# Shaping an antibody against a bacterial UPF0033 protein

The starting design is an antibody Fv, modelled against helices and adjoining loops of a bacterial UPF0033 domain-containing protein.

Target: MASVKSDQVLDCKGDVCPMPILKTKRAMDSLTSGQVLEMVSTDPGSANDLLSWCERTGNAIVGKEESGGVFTYYVKKK

Starting design: VH: QVQLQESGPGLVKPSETLSLTCTVSGFSLGNSGWHWVRQAPGKGLEWLGVIALDEWDNYNTPFTSRLTISVDTSKNQFSLKLSSVTAADTAVYYCAREYRRYFDHWGQGTLVTVSS VL: EIVLTQSPDFQSVTPKEKVTITCRASQSVSNLLHWYQQKPDQSPKLLIKHASTLASGIPSRFSGSGSGTDFTLTINSLEAEDAATYYCQQGISFPYTFGQGTKLEIK

The two are predicted to dock like this:
Amino acid sequence: MASVKSDQVLDCKGDVCPMPILKTKRAMDSLTSGQVLEMVSTDPGSANDLLSWCERTGNAIVGKEESGGVFTYYVKKK
Amino acid sequence: QVQLQESGPGLVKPSETLSLTCTVSGFSLGNSGWHWVRQAPGKGLEWLGVIALDEWDNYNTPFTSRLTISVDTSKNQFSLKLSSVTAADTAVYYCAREYRRYFDHWGQGTLVTVSS
Amino acid sequence: EIVLTQSPDFQSVTPKEKVTITCRASQSVSNLLHWYQQKPDQSPKLLIKHASTLASGIPSRFSGSGSGTDFTLTINSLEAEDAATYYCQQGISFPYTFGQGTKLEIK
Repeated sequence: MASVKSDQVLDCKGDVCPMPILKTKRAMDSLTSGQVLEMVSTDPGSANDLLSWCERTGNAIVGKEESGGVFTYYVKKK
Repeated sequence: QVQLQESGPGLVKPSETLSLTCTVSGFSLGNSGWHWVRQAPGKGLEWLGVIALDEWDNYNTPFTSRLTISVDTSKNQFSLKLSSVTAADTAVYYCAREYRRYFDHWGQGTLVTVSS
Repeated sequence: EIVLTQSPDFQSVTPKEKVTITCRASQSVSNLLHWYQQKPDQSPKLLIKHASTLASGIPSRFSGSGSGTDFTLTINSLEAEDAATYYCQQGISFPYTFGQGTKLEIK
């Protein structure tokens, strides 16, 4: 498993679409360019949603982890 | 009890804008994805797009230049505008609520005919 | 875009028989594959969610199975009211997509 340092953790376990993306968007407002959000989700569709959202916003997924149905995404703010 | 109801003109002229509204009762718009799906006569279901409040949307690729989905939270409604319509846009239009990646509630559907 | 291919497109079926409809995805959709029933002039109605979970109010003669790319809807003892068109839908990735539909008729 690769470990990426994060500046903020966002726990979205148990949240359903669209909440993980909405919470990610809102959490990014408190970060500055280059900082990394660690978002945790149990929704298998979050990876694709997050990729699409990052492509539209210029943010970048810089790490992913998966264990036991829990998905962790490291998102770097543009 | 969640209910969805489509409304809007049933006839639209080619090159004009198709405009529909979905009125939601029994549930707030704030916690779900709200979708439009259409079905041309005798054809299958086609997903058009989703909106979550005024914060996030996603449109099916062929429609990205013509489709706008919007919300009016004060009326608990979301709307579809499809510009530059042709006969190929004739279909029954459904609004639907998403829960956990499936559609658990659908409107009754409204037929929109594009004809001169 | 994830393409869902249903089989068969059409089937004429005798009441009380077992019916099997398949849905194949062009790439993995995990368990985010759902089944809907649509009768003429009606909205689609959810039958099976997350590959195998029966939706509320759906008779136990309906069941679903599969994961990843290959999924099956089964009607164990067909009833006359089951004459309809059936659609699978994936929810793993936008755009959400539907299979082309399987129409069942009663002999």

Numbering runs sequentially along each chain rather than following an antibody scheme. Binder residues are labelled heavy or light, and all others belong to the target.

CDR-H2 lies across target Pro18, Ile21 and Leu22, pairing acidic side chains with Arg26 and Arg56. CDR-H3 reaches Val16, Cys17, Asp43 and Asp49, while the light chain meets Pro44, Asn48 and Asp49. All structures and binding effects here are computed and would need confirming by experiment.

## The heavy-chain loops and neighbouring CDR-L3

Heavy Glu55 rests against Leu22 and Lys25 and forms a salt bridge with Arg26. Heavy Arg101 pairs with Asp43 and Asp49, touches Cys17 and hydrogen-bonds to the Gly45 backbone. Does heavy E55W with heavy R101Y compromise binding?

Result: Yes, predicted binding is severely compromised, and the starting design remains the current lead. No reliable pose emerges, probably because neutral aromatic rings cannot replace the salt bridges.

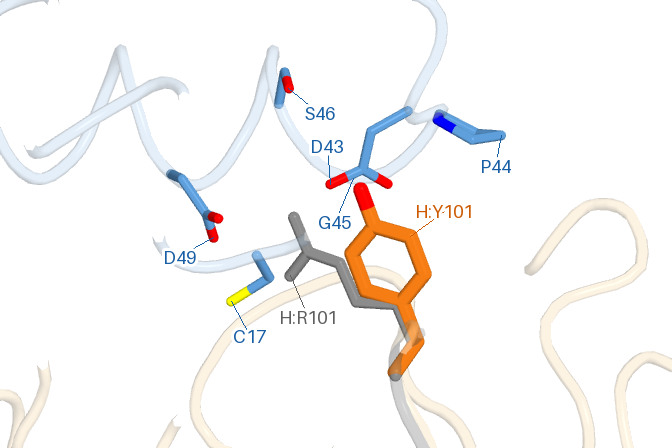
Heavy R101Y is overlaid on the earlier pose (old side chain gray, new orange), with target Cys17, Asp43, Gly45 and Asp49 in blue. Dashes in these pictures mark polar contacts in a single prediction; some don't hold up in repeat predictions, and the text doesn't count them.

Heavy Ser32 only grazes Pro18. Does binding survive heavy S32H intact?

Result: Yes, it is predicted to stay about the same, so the lead stands. Histidine also just grazes Pro18, apparently adding little, and heavy Glu55 loses its packing against Lys25.

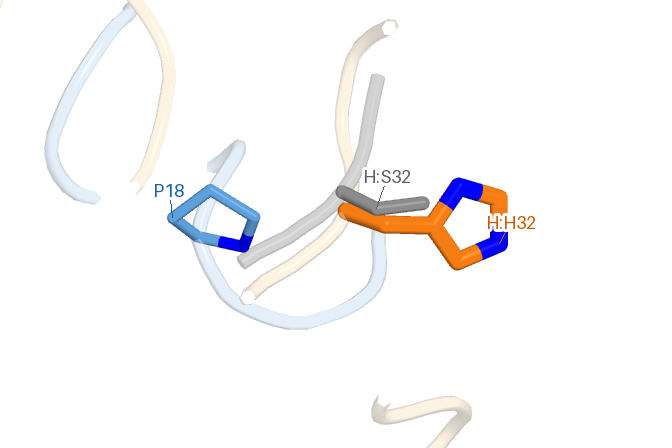
Heavy S32H is shown beside target Pro18.

Heavy Asn31 is likewise at the edge of Pro18. Would heavy N31K be a step backward?

Result: No, the prediction is more like standing still, and the mutation is dropped. Lysine brushes Cys17 and Pro18. The heavy Glu55 contact with Lys25 and the heavy Asn58 hydrogen bond to Ser52 disappear at little apparent cost.

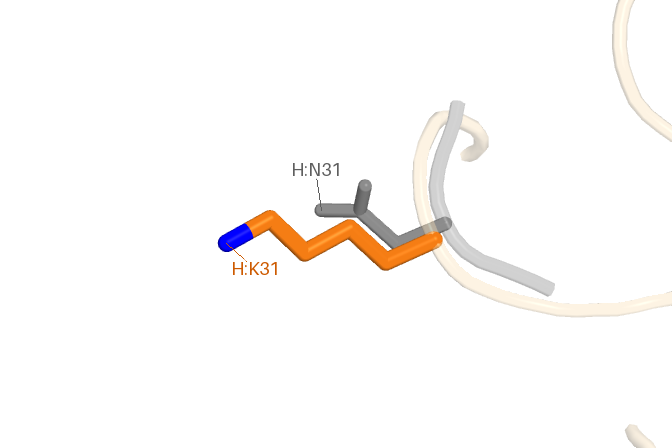
Heavy N31K is shown with no target residue close enough to draw.

Heavy Arg101 bridges Asp43 and Asp49, while light Tyr96 skims Cys17. How does a candidate with heavy R101D and light Y96R compare with the current lead?

Result: It falls far short in predicted affinity and is discarded. It cannot be placed with confidence. The new aspartate probably repels the target's acidic pair, and an arginine on the light chain does not appear to compensate.

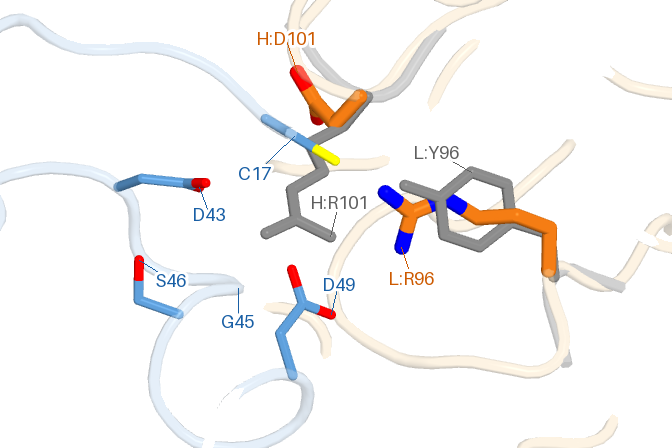
Heavy R101D and light Y96R are overlaid on the earlier pose near target Cys17, Asp43 and Asp49.

Light Ile92 sits against Pro44, and its backbone hydrogen-bonds to Asn48. Does light I92L disrupt association?

Result: No, modelled association is essentially unaffected, and the lead is unchanged. Leucine keeps the Pro44 contact but loses the hydrogen bond, suggesting that this bond is dispensable.

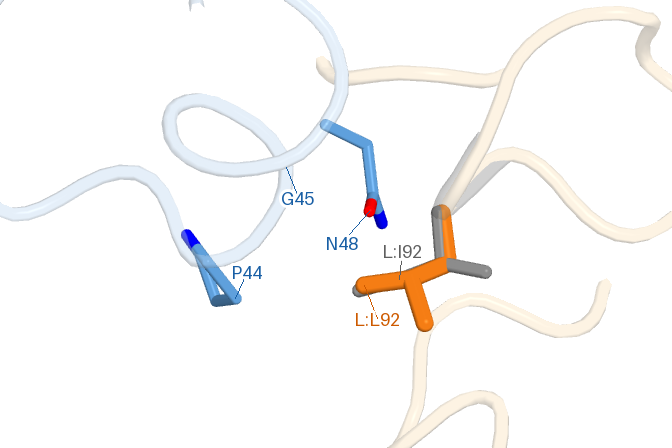
Light I92L is shown with target Pro44, Gly45 and Asn48.

Heavy Ser32 and heavy Leu53 make glancing contact with Pro18 and Arg26, respectively. Does heavy S32N with heavy L53V compromise binding?

Result: No, computed binding is about level, and neither is kept. Both new side chains stay peripheral. Heavy Asp54 takes over from heavy Glu55 at Lys25 and Arg26, and heavy Trp56 does so at Leu22, so gains may cancel losses.

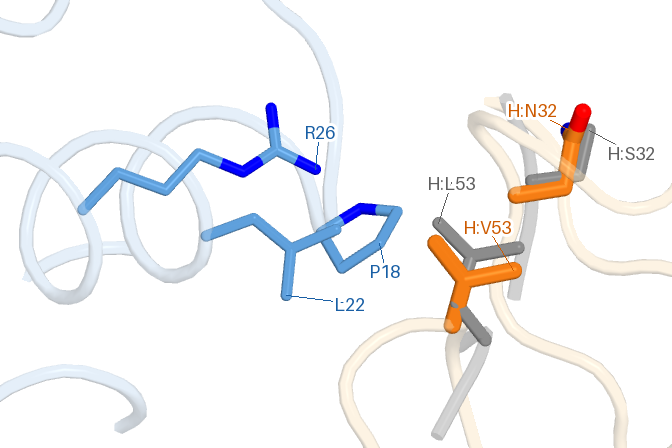
Heavy L53V and heavy S32N are shown with target Pro18, Leu22 and Arg26.

Heavy Trp56 nestles among Cys17, Pro18, Ile21 and Asp49, and heavy Arg101 engages the acidic pair. Does binding survive heavy W56I with heavy R101K intact?

Result: No, it is predicted to weaken greatly, so the lead stays. There is no dependable pose to inspect. Isoleucine lacks tryptophan's broad face, and lysine keeps the charge without arginine's forked hydrogen bonding. Either could be responsible.

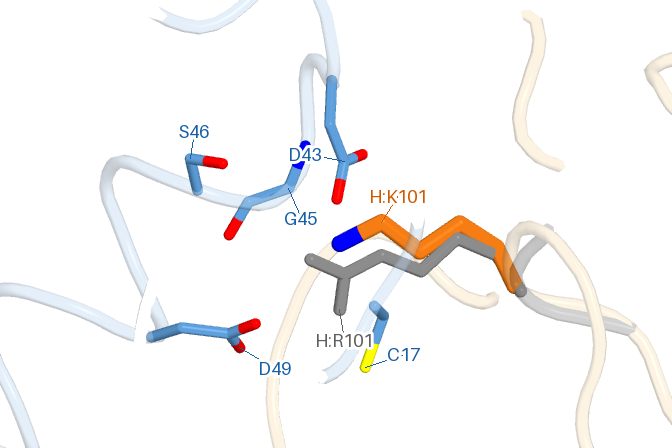
Heavy R101K is overlaid on the earlier pose near target Cys17, Asp43 and Asp49.

## Around the target's Pro44 to Arg56 stretch

Light Ile92 contacts Pro44 and Asn48, while light Phe94 leans on Asp49. Would light I92T with light F94M be a step backward?

Result: No, it is a predicted step forward, and this candidate becomes the current lead. Threonine keeps the backbone bond to Asn48 but gives up Pro44, methionine only brushes Cys17 and Asp49, and heavy Asn58 loses its bond to Ser52. These contacts do not explain the gain.

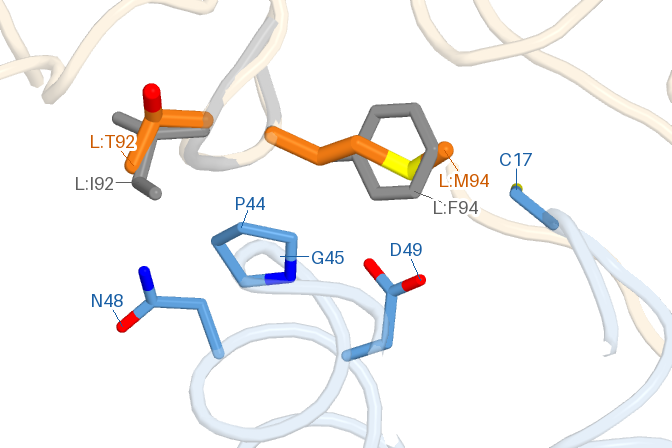
Light I92T and light F94M are shown with target Cys17, Pro44, Asn48 and Asp49.

Heavy Asn58 now skims Ser52 and Arg56, and heavy Arg100 lies against Val16. How does heavy N58P with heavy R100I compare with the current lead?

Result: Its expected affinity is far lower, and it is set aside. No trustworthy pose is found. Proline may distort the CDR-H2 backbone, or the lost arginine may matter, but this pair cannot separate the two.

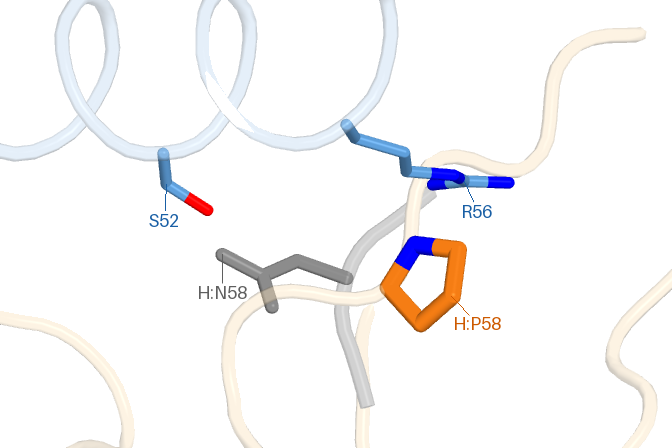
Heavy N58P is overlaid on the earlier pose near target Ser52 and Arg56.

Light Thr92 holds Asn48 through its backbone. Does the reversal, light T92I, disrupt association?

Result: No, modelled association is promoted, giving a new lead. Isoleucine keeps the bond and regains Pro44, whose nonpolar ring probably suits it. Only light F94M now differs from the start, so it earns the net gain. Flexible methionine may fit beside Asp49 more easily than a rigid ring.

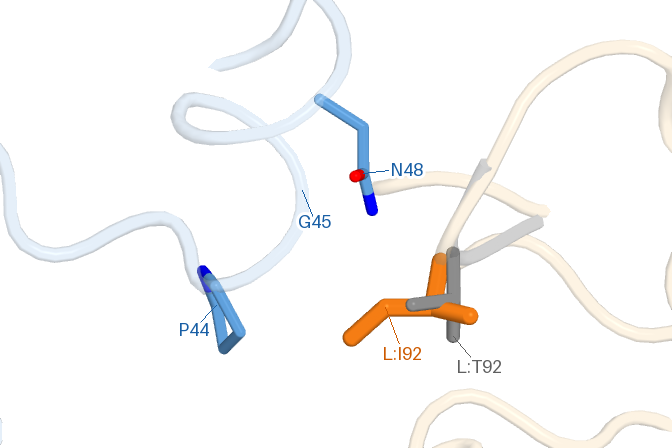
Light T92I is shown with target Pro44, Gly45 and Asn48.

## CDR-H2 and the rim of the interface

Heavy Asn31 still scarcely reaches Pro18. Does heavy N31K compromise binding in this lead?

Result: No, predicted binding is again about the same, and asparagine stays. Lysine only grazes Pro18 and Met19, with no acidic partner for its charge.

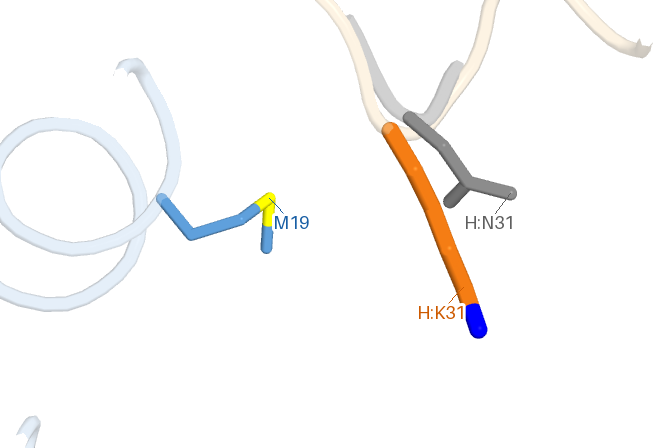
Heavy N31K is shown beside target Met19.

Heavy Glu55 touches Leu22 and Lys25 and pairs with Arg26, while light Met94 brushes Cys17 and Asp49. Does binding survive heavy E55D with light M94F intact?

Result: No, computed binding weakens, and both are dropped. The shorter aspartate merely skims Lys25, leaving Arg26 to heavy Asp54, and phenylalanine hardly meets Asp49. Heavy Ala52 also loses Leu22. Reduced reach may contribute, though undoing the favorable methionine could be enough.

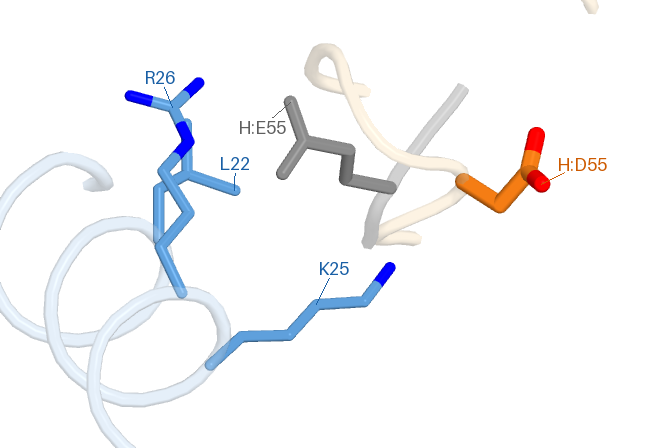
Heavy E55D is shown with target Leu22, Lys25 and Arg26.

Heavy Asp57 holds Arg56 by a salt bridge and a backbone hydrogen bond, and light Leu32 rests on Pro44. Would heavy D57Q with light L32W be a step backward?

Result: Yes, predicted binding worsens, and the lead stands. Glutamine hydrogen-bonds to Arg56 without pairing charges, while tryptophan still meets Pro44. Other contacts shift, and heavy Arg101 loses its bond to Gly45. The missing charge or the added bulk could each be the cause.

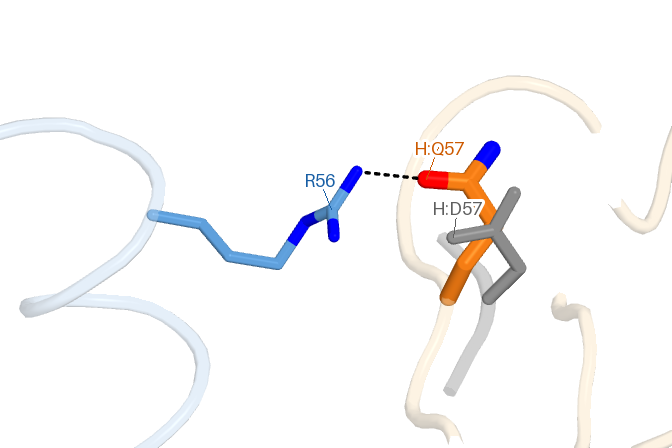
Heavy D57Q is shown beside target Arg56.

Heavy Ser32 grazes Pro18, and heavy Leu53 lies at the fringe of Leu22 and Arg26. How does heavy S32H with heavy L53D compare with the current lead?

Result: It outperforms the lead in predicted affinity and replaces it. Histidine stays peripheral, but aspartate packs against Leu22 and forms a salt bridge with Arg26. Heavy Glu55 gains a bridge to Lys25, and hydrogen bonding to Asn48 passes from light Ile92 to light Ser93 and the light Met94 backbone. Since heavy S32H alone was neutral earlier, the added acid beside this basic patch is the likelier contributor, although it is not tested alone.

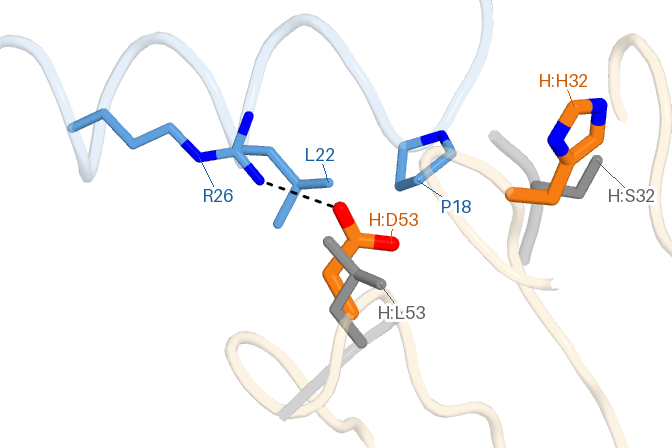
Heavy L53D and heavy S32H are shown with target Pro18, Leu22 and Arg26.

Heavy Asn31 now rests against Met19, while heavy Asp53 engages Leu22 and Arg26. Does heavy N31Q with heavy D53Y disrupt association?

Result: Yes, modelled association is weakened, and neither is kept. Glutamine leaves Met19 and only brushes Pro18. Tyrosine retains Leu22 but cannot form the Arg26 salt bridge, and heavy Glu55 loses its bridge to Lys25. This fits a preference for acid here, though the lost Met19 contact may also count.

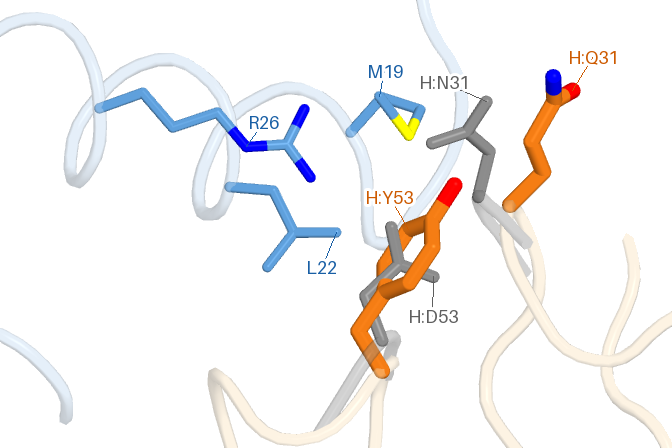
Heavy N31Q and heavy D53Y are shown with target Met19, Leu22 and Arg26.

## Contacts with target Met19, Asn48 and Val16

Heavy Asn31 touches Met19, and light Ser93 both packs against and hydrogen-bonds to Asn48. Does heavy N31S with light S93T compromise binding?

Result: Yes, predicted binding drops sharply, and the lead is retained. The new serine scarcely reaches Pro18 and Met19, and threonine touches Asn48 without the hydrogen bond. The backbone bond to Asn48 returns from light Met94 to light Ile92, and heavy Glu55 loses Leu22 and its Lys25 bridge. Together, these conservative mutations seem to unsettle both chains' contacts.

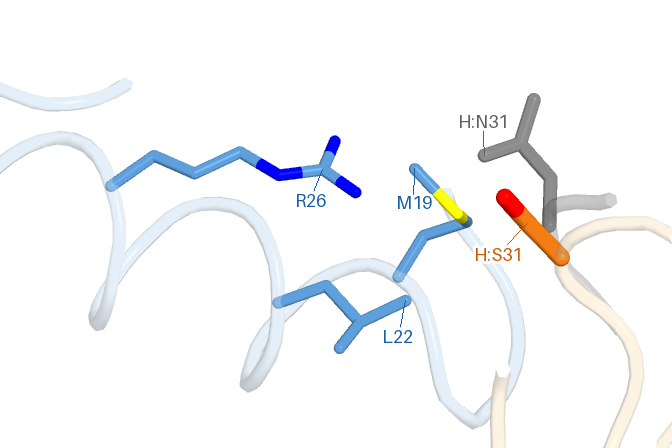
Heavy N31S is shown with target Met19, Leu22 and Arg26.

Heavy Arg100 lies against Val16. Does binding survive heavy R100L intact?

Result: No, it is computed to weaken greatly, and arginine stays. Leucine still meets Val16, so the local contact does not explain the loss. Elsewhere, the heavy chain gives up contacts with Met19, Leu22 and Lys25, suggesting that arginine's charge or shape helps seat it.

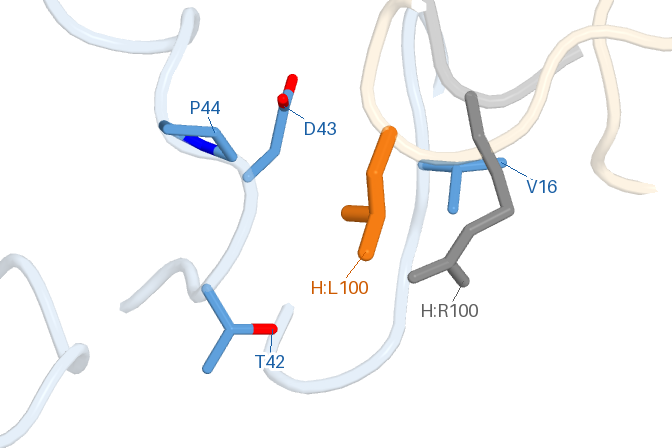
Heavy R100L is shown with target Val16, Thr42, Asp43 and Pro44.

## The whole interface

The best design carries heavy S32H, heavy L53D and light F94M. It is predicted to bind far better than the start, with a confidently modelled interface.

Final design: VH: QVQLQESGPGLVKPSETLSLTCTVSGFSLGNHGWHWVRQAPGKGLEWLGVIADDEWDNYNTPFTSRLTISVDTSKNQFSLKLSSVTAADTAVYYCAREYRRYFDHWGQGTLVTVSS VL: EIVLTQSPDFQSVTPKEKVTITCRASQSVSNLLHWYQQKPDQSPKLLIKHASTLASGIPSRFSGSGSGTDFTLTINSLEAEDAATYYCQQGISMPYTFGQGTKLEIK

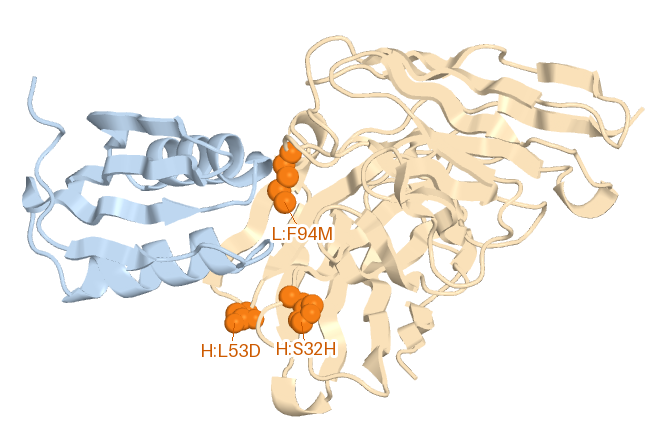
The final complex is shown with the target pale blue, the binder pale orange and side chains that differ from the start as orange spheres.

The predictions favor acidic side chains at heavy positions 53, 55 and 57, facing target Lys25, Arg26 and Arg56. They also favor keeping heavy Arg101 against Asp43 and Asp49, and heavy Trp56 over Pro18 and Ile21, although all these positions change only in paired mutations. The case for heavy Arg100 is more direct, since replacing it with leucine alone is very costly.

On the light chain, they favor methionine over phenylalanine at 94, a nonpolar isoleucine or leucine at 92 against Pro44, and probably serine at 93 to hydrogen-bond with Asn48. Heavy position 32 appears tolerant, whereas heavy Asn31 seems worth keeping once it meets Met19.

The predictions argue against trading salt bridges for aromatic bulk, placing an acid opposite Asp43 and Asp49, or assuming that a similar side chain is a safe substitute.